# Shaping a minibinder for phosphoribosylpyrophosphate synthetase

A methionine projects from a helix of our target, phosphoribosylpyrophosphate synthetase from Saprospiraceae, offering a flexible, nonpolar side chain to an 87-residue minibinder. All structures and binding effects here are computed, and none has been tested experimentally.

Target: MILDKYDTLMVAVDDLTAKGYTDTFKARKQVVEALYAKQEFDPEDLRIVKTYRFDGMTNPSDDVELFAIMANDGTMGTLVHSYGAEEDQNADMIKKIKFA

Starting binder: SDDELDELMEILKEMKKKAKDPSLKKFLNKAIVELKIGKEKGVSPRSVIKVLIQLVLQFIDDNDDIDEEDADNIAAFLKILKDLAKQ

The two are predicted to dock like this:
Amino acid sequence: MILDKYDTLMVAVDDLTAKGYTDTFKARKQVVEALYAKQEFDPEDLRIVKTYRFDGMTNPSDDVELFAIMANDGTMGTLVHSYGAEEDQNADMIKKIKFA
Amino acid sequence: SDDELDELMEILKEMKKKAKDPSLKKFLNKAIVELKIGKEKGVSPRSVIKVLIQLVLQFIDDNDDIDEEDADNIAAFLKILKDLAKQ
């Protein structure tokens, strides 16, 4: 149902939202928060359905990765992650989430 | 709405004029570009707002040692975005 590739981050989020990925996930140090549902999840309760990468304008450190995520309780949403921080605790949390 | 995106664009441009930290200037340029892409592609204003919120949250997590006025301005922008997202 969801596409393998999108041209831009904005188009990707728009299409995924229309396809039921309506929440927004935020990786924290200890949990992943669903901002719209106002719930916290352990990474073991989430699955990555698909990933998408969008290049920055001039530097790889400007690259953005987009994750389509489904939680065990049926919550679906997107997570946008930007690379470039020296220490990236949020990336460490994202790495704990299994693929569907 | 399209009016909301136009207002957000004006806010971003004004923040760019006032920004002191290079990291905030870079972020604001990226946010402006993403907003323009969203408008050009006909992306739902709700989806544009969702993307902007995530980018702002990432910036705040990554940049906790910036000028106090810059930090205040980005926090105020996040509040505006969250208020719009509730509608």

That methionine, target M10, meets binder V43, V48 and V51. Further along binder helix 3, Q54, L57, Q58 and D61 reach the target's strands. Mutations always refer to the binder, and each design is compared with its parent, the best design so far.

## K41R and V51R

Q: Which binds more tightly, this design or its parent?

A: The parent, by a wide predicted margin. Binder K41 rests against target V11, while V51 nestles among target L9, M10 and V13. The mutant cannot be placed reliably, plausibly because that nonpolar patch cannot accommodate a long, charged arginine.

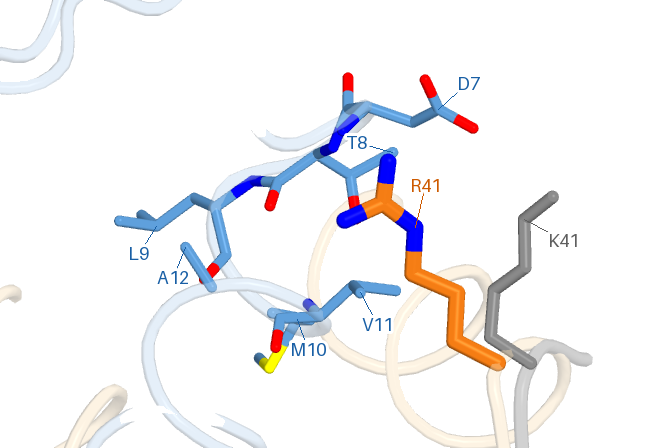
K41R, overlaid on the parent's pose, with the old side chain gray, the new one orange and target residues D7 through A12 blue. Only one of the repeated predictions is pictured each time, with dashes for its possible hydrogen bonds; the discussion ignores those that don't recur across predictions.

## L55M and L57A

Q: Do these mutations enhance binding?

A: No, predicted binding falls. On helix 3, M55 loses leucine's faint touch on target V80, while A57 still reaches target K26. Alanine offers less surface to that lysine's hydrocarbon stem, which may contribute.

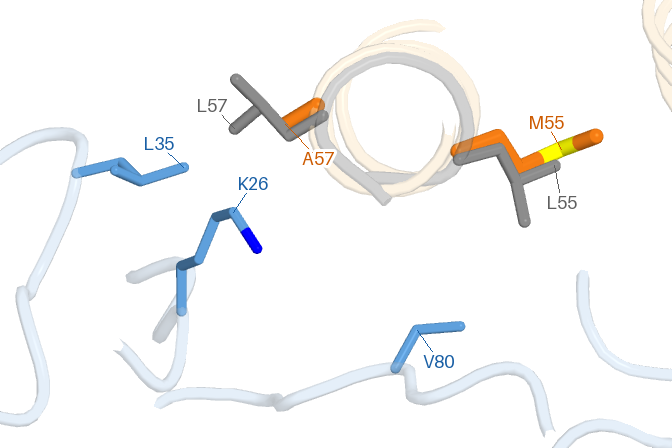
L57A and L55M with target K26, L35 and V80.

## K30W and Q54V

Q: How should this pair affect complex formation?

A: It is predicted to be strongly disfavoured, with no dependable pose. Binder K30, on helix 2, only grazes target D62 and V64, but Q54 lies against target T24 and hydrogen-bonds to the V80 backbone. Valine may be too short, or tryptophan too bulky.

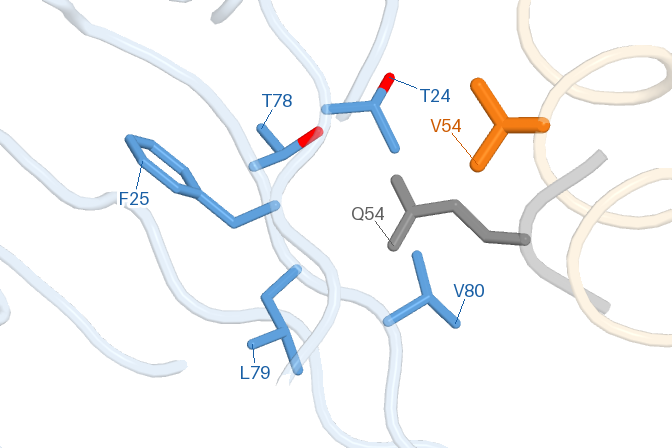
Q54V with target T24, F25, T78, L79 and V80.

## Q58A and A76K

Q: What is the net effect on binding?

A: Essentially none is predicted. A58 forfeits hydrogen bonds to target H81 and S82, while position 76, on helix 4, makes no lasting contact. The pose shifts: binder L57 and D61 release target K26, but binder E34 engages target M10 and binder K41 pairs with target D7, perhaps compensating. The starting design remains the parent.

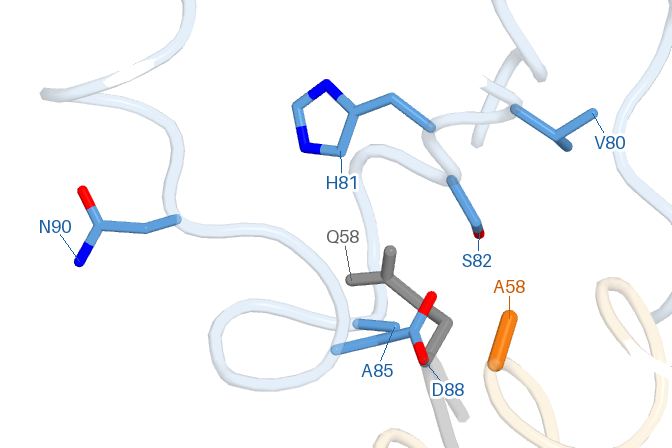
Q58A with target H81, S82, A85 and D88.

## R46Q and L57W

Q: What do these mutations do to the interaction?

A: They tighten it in the model, and both carry forward. Position 46 has no stable contact either way. Where leucine meets target K26, W57 also covers target T24 and L35. Its broad ring probably explains the gain, although binder K50 loses its hydrogen bond to target T17.

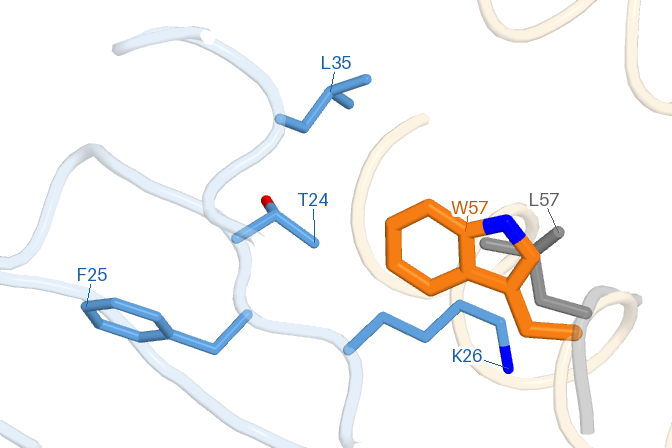
L57W with target T24, F25, K26 and L35.

## E34K, L35I, V51T and I53K

Q: Does this design or its parent bind more tightly?

A: The parent is predicted to, by far, and the mutant finds no convincing placement. Binder E34 and L35 only brush target M10, as binder I53 does target L35. Suspicion falls on V51T, which brings a hydroxyl to the nonpolar patch, though it is not tested alone.

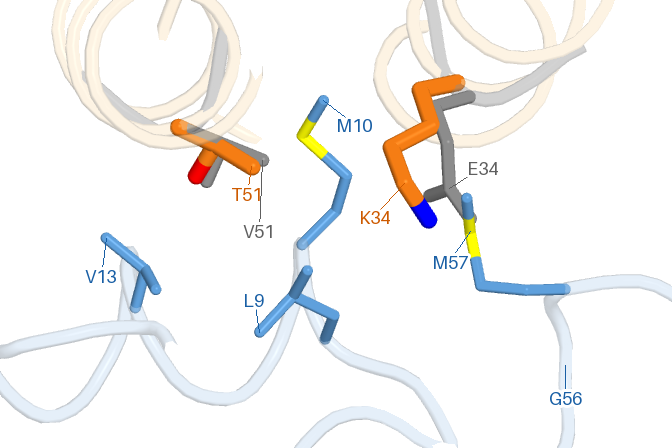
V51T and E34K, overlaid on the parent's pose, with target L9, M10, V13 and M57.

## K30V and K50P

Q: Does this pair improve binding?

A: No, computed binding drops sharply. V30 keeps lysine's contact with target M57. P50 touches target T24 but gives up Y36 and a hydrogen bond to the T22 backbone. Proline, lacking a backbone NH, may also distort helix 3.

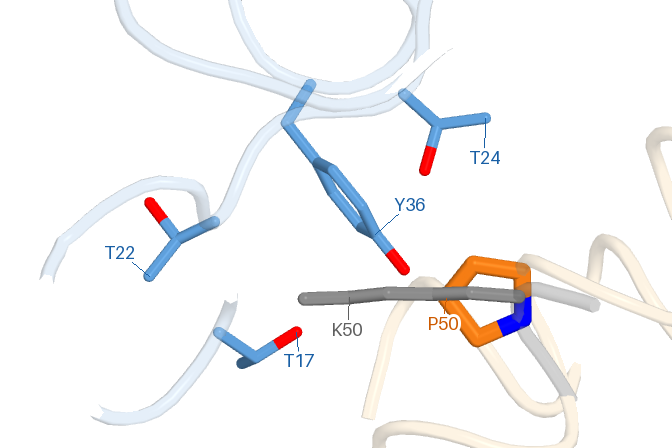
K50P with target T17, T22, T24 and Y36.

## K41Q, S44N, Q54M and D62H

Q: What do you predict for complex formation?

A: It is computed to be heavily disfavoured. Q41 retreats from target V11, and N44 keeps only its backbone bond to target D14. M54 still meets target V80 but loses T24, L79 and glutamine's hydrogen bonds. New bonds from H62 to the target backbone at G84 and A85 apparently cannot compensate.

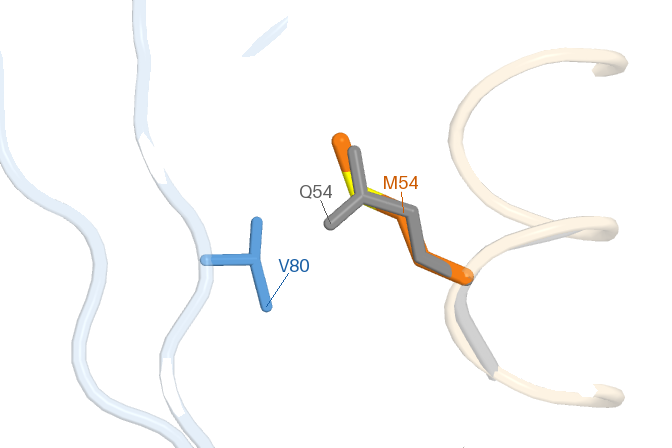
Q54M with target V80, the parent overlaid on the new pose.

## K30Q, E34D, Q54M and W57Y

Q: On balance, what happens to binding?

A: A large loss is predicted. Q30 bonds to the backbone of target M57 and D34 meets target M10, but M54 again lacks glutamine's hydrogen bonds and its contact with target L79. Y57 abandons target T24, K26 and L35, suggesting that an aromatic ring alone does not secure that surface.

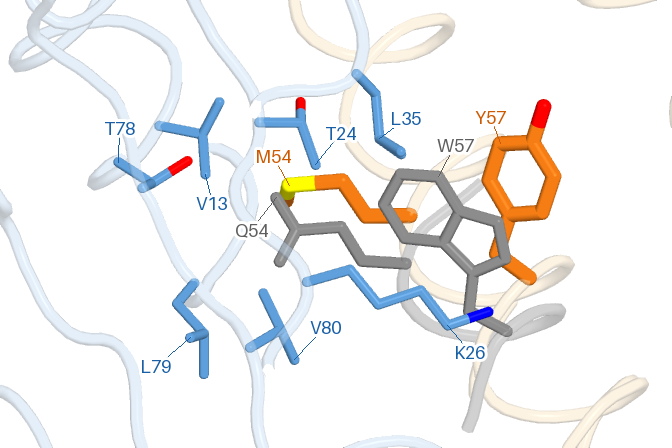
Q54M and W57Y with target T24, K26, L35, L79 and V80.

## K50E and Q58M

Q: How does the interaction respond?

A: It is predicted to loosen. E50 hydrogen-bonds to target Y36 instead of the T22 backbone. M58 spreads over target V64, V80, H81 and S82 but loses the H81 hydrogen bond. Binder Q54 also releases target T78 and L79, so extra contact here may cost fit nearby.

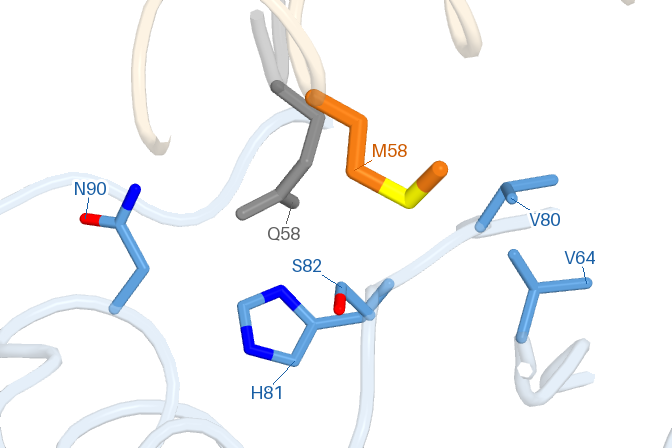
Q58M with target V64, V80, H81 and S82.

## V51T and D61L

Q: Which holds the target more tightly, parent or mutant?

A: The parent, by a large computed margin; the mutant's pose is uncertain. Threonine again brings polarity to target L9, M10 and V13. Leucine cannot reproduce binder D61's salt bridge to target K26 or its hydrogen bond to N90. Either mutation could be responsible.

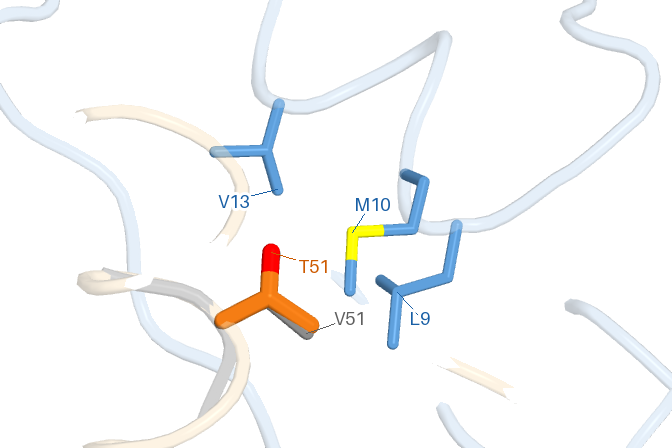
V51T, overlaid on the parent's pose, with target L9, M10 and V13.

## I53V and Q54N

Q: Do these shorter side chains enhance binding?

A: No, they reduce predicted binding. Position 53 still skims target L35. N54 bonds to the target backbone at F25 and V80 but loses T24, T78 and L79, and binder W57 also slips off T24. Reach may matter more here than hydrogen bonding.

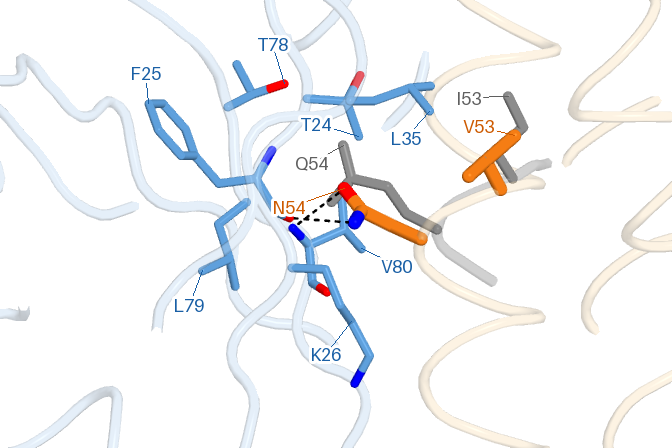
Q54N and I53V with target T24, F25, L35, T78 and V80.

## K26R, Q58A, D64P and I80Y

Q: How will complex formation fare?

A: It is predicted to be favoured, making this the new parent. The contacts do not clearly explain why. R26 loses the salt bridge to target D62, A58 loses the bond to target H81, and neither loop residue P64 nor Y80 on helix 4 makes lasting contact. Binder L55 and D62 do gain target L9 and G84, respectively.

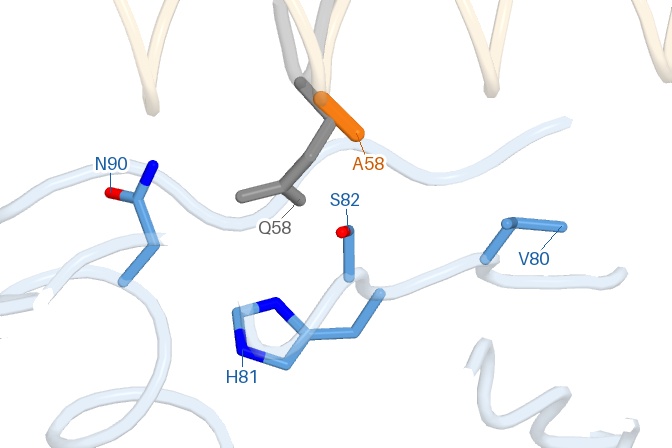
Q58A with target V80, H81, S82 and N90.

## E34F, L35F, V51L and D62N

Q: What net change in binding follows?

A: A large predicted loss. Both phenylalanines scarcely reach target M10, and L51 loses target V13, suggesting that shape matters as well as oiliness. N62 removes a charge near target D88 but gives up target A85 and a hydrogen bond to S82.

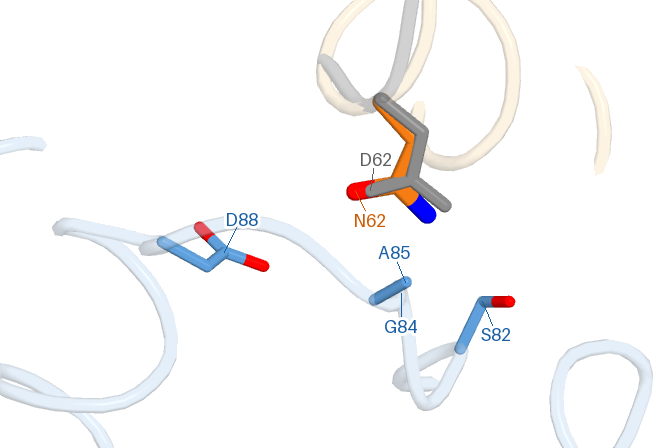
D62N with target S82, G84, A85 and D88.

## K30R and D62A

Q: What does this pair do to the interaction?

A: It tightens the modelled interaction, and both mutations are kept. R30 preserves lysine's bond to the backbone of target D62. A62 makes little contact but removes a negative charge beside target D88. That relief may help, although the previous design loses despite it. Binder K50 and Q54 regain bonds to target T17 and T78, while binder S44 releases target D14.

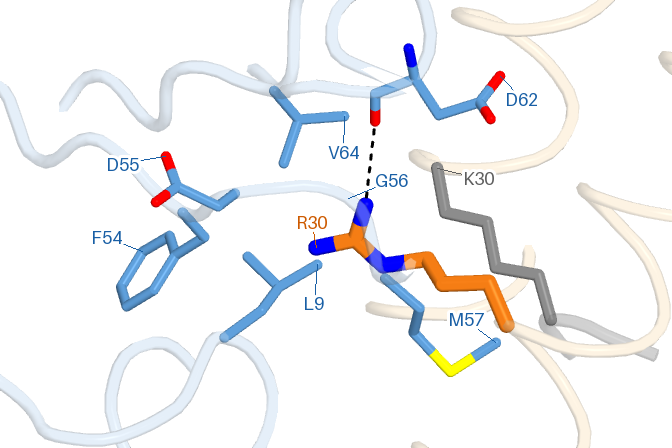
K30R with target F54, M57, D62 and V64.

## S47V and Q54L

Q: Which is the tighter binder, this design or its parent?

A: This design is predicted to be, so both mutations stay. V47 trades a hydrogen bond to target D14 for snug contact with V13, D14 and T17. L54 sheds glutamine's hydrogen bonds and covers target T24, T78, L79 and V80. Well-fitted nonpolar surface seems to outweigh the lost bonds, though neither mutation is isolated.

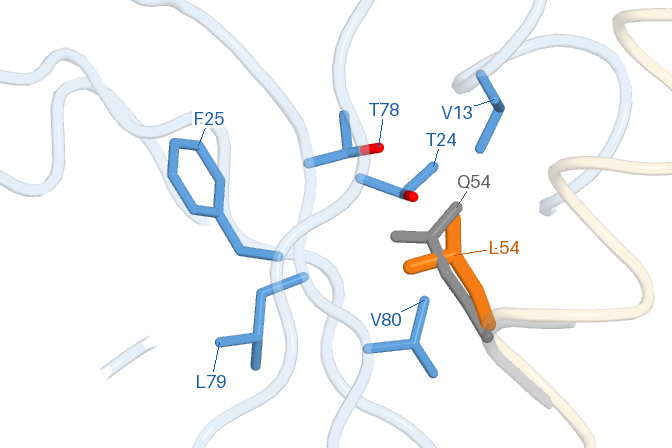
Q54L with target T24, T78, L79 and V80.

## What the target wants

That last design is the best overall, predicted to bind far better than the start. It carries K26R, K30R, R46Q, S47V, Q54L, L57W, Q58A, D62A, D64P and I80Y.

Final binder: SDDELDELMEILKEMKKKAKDPSLKRFLNRAIVELKIGKEKGVSPQVVIKVLILLVWAFIDANPDIDEEDADNIAAFLKYLKDLAKQ

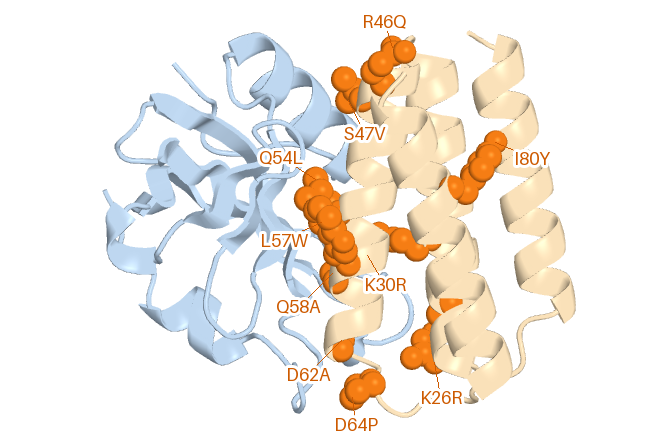
The final complex, with the target pale blue, the binder pale orange and mutated side chains as orange spheres.

The predictions favour a closely fitted, nonpolar face on binder helix 3. Valines at 47, 48 and 51 meet the target helix around M10, supported by binder I37 and V43. Leucine at 54 and tryptophan at 57 cover the target surface around T24, and alanine suffices at 58.

Around that core, they favour retaining polar partners: binder K50 for target T17 and T22, binder D61 for target K26 and N90, and binder R26 and R30 for target D62, with R26 forming a salt bridge in the final model. At binder position 62, near acidic target D88, the best design has a small, neutral side chain.

They disfavour designs with proline at 50, alanine or tyrosine at 57, or any tested replacement of V51. Designs with valine, methionine or asparagine at 54 also lose, so being nonpolar seems insufficient without the shape to match. Because every design combines mutations, these preferences for individual positions remain inferences.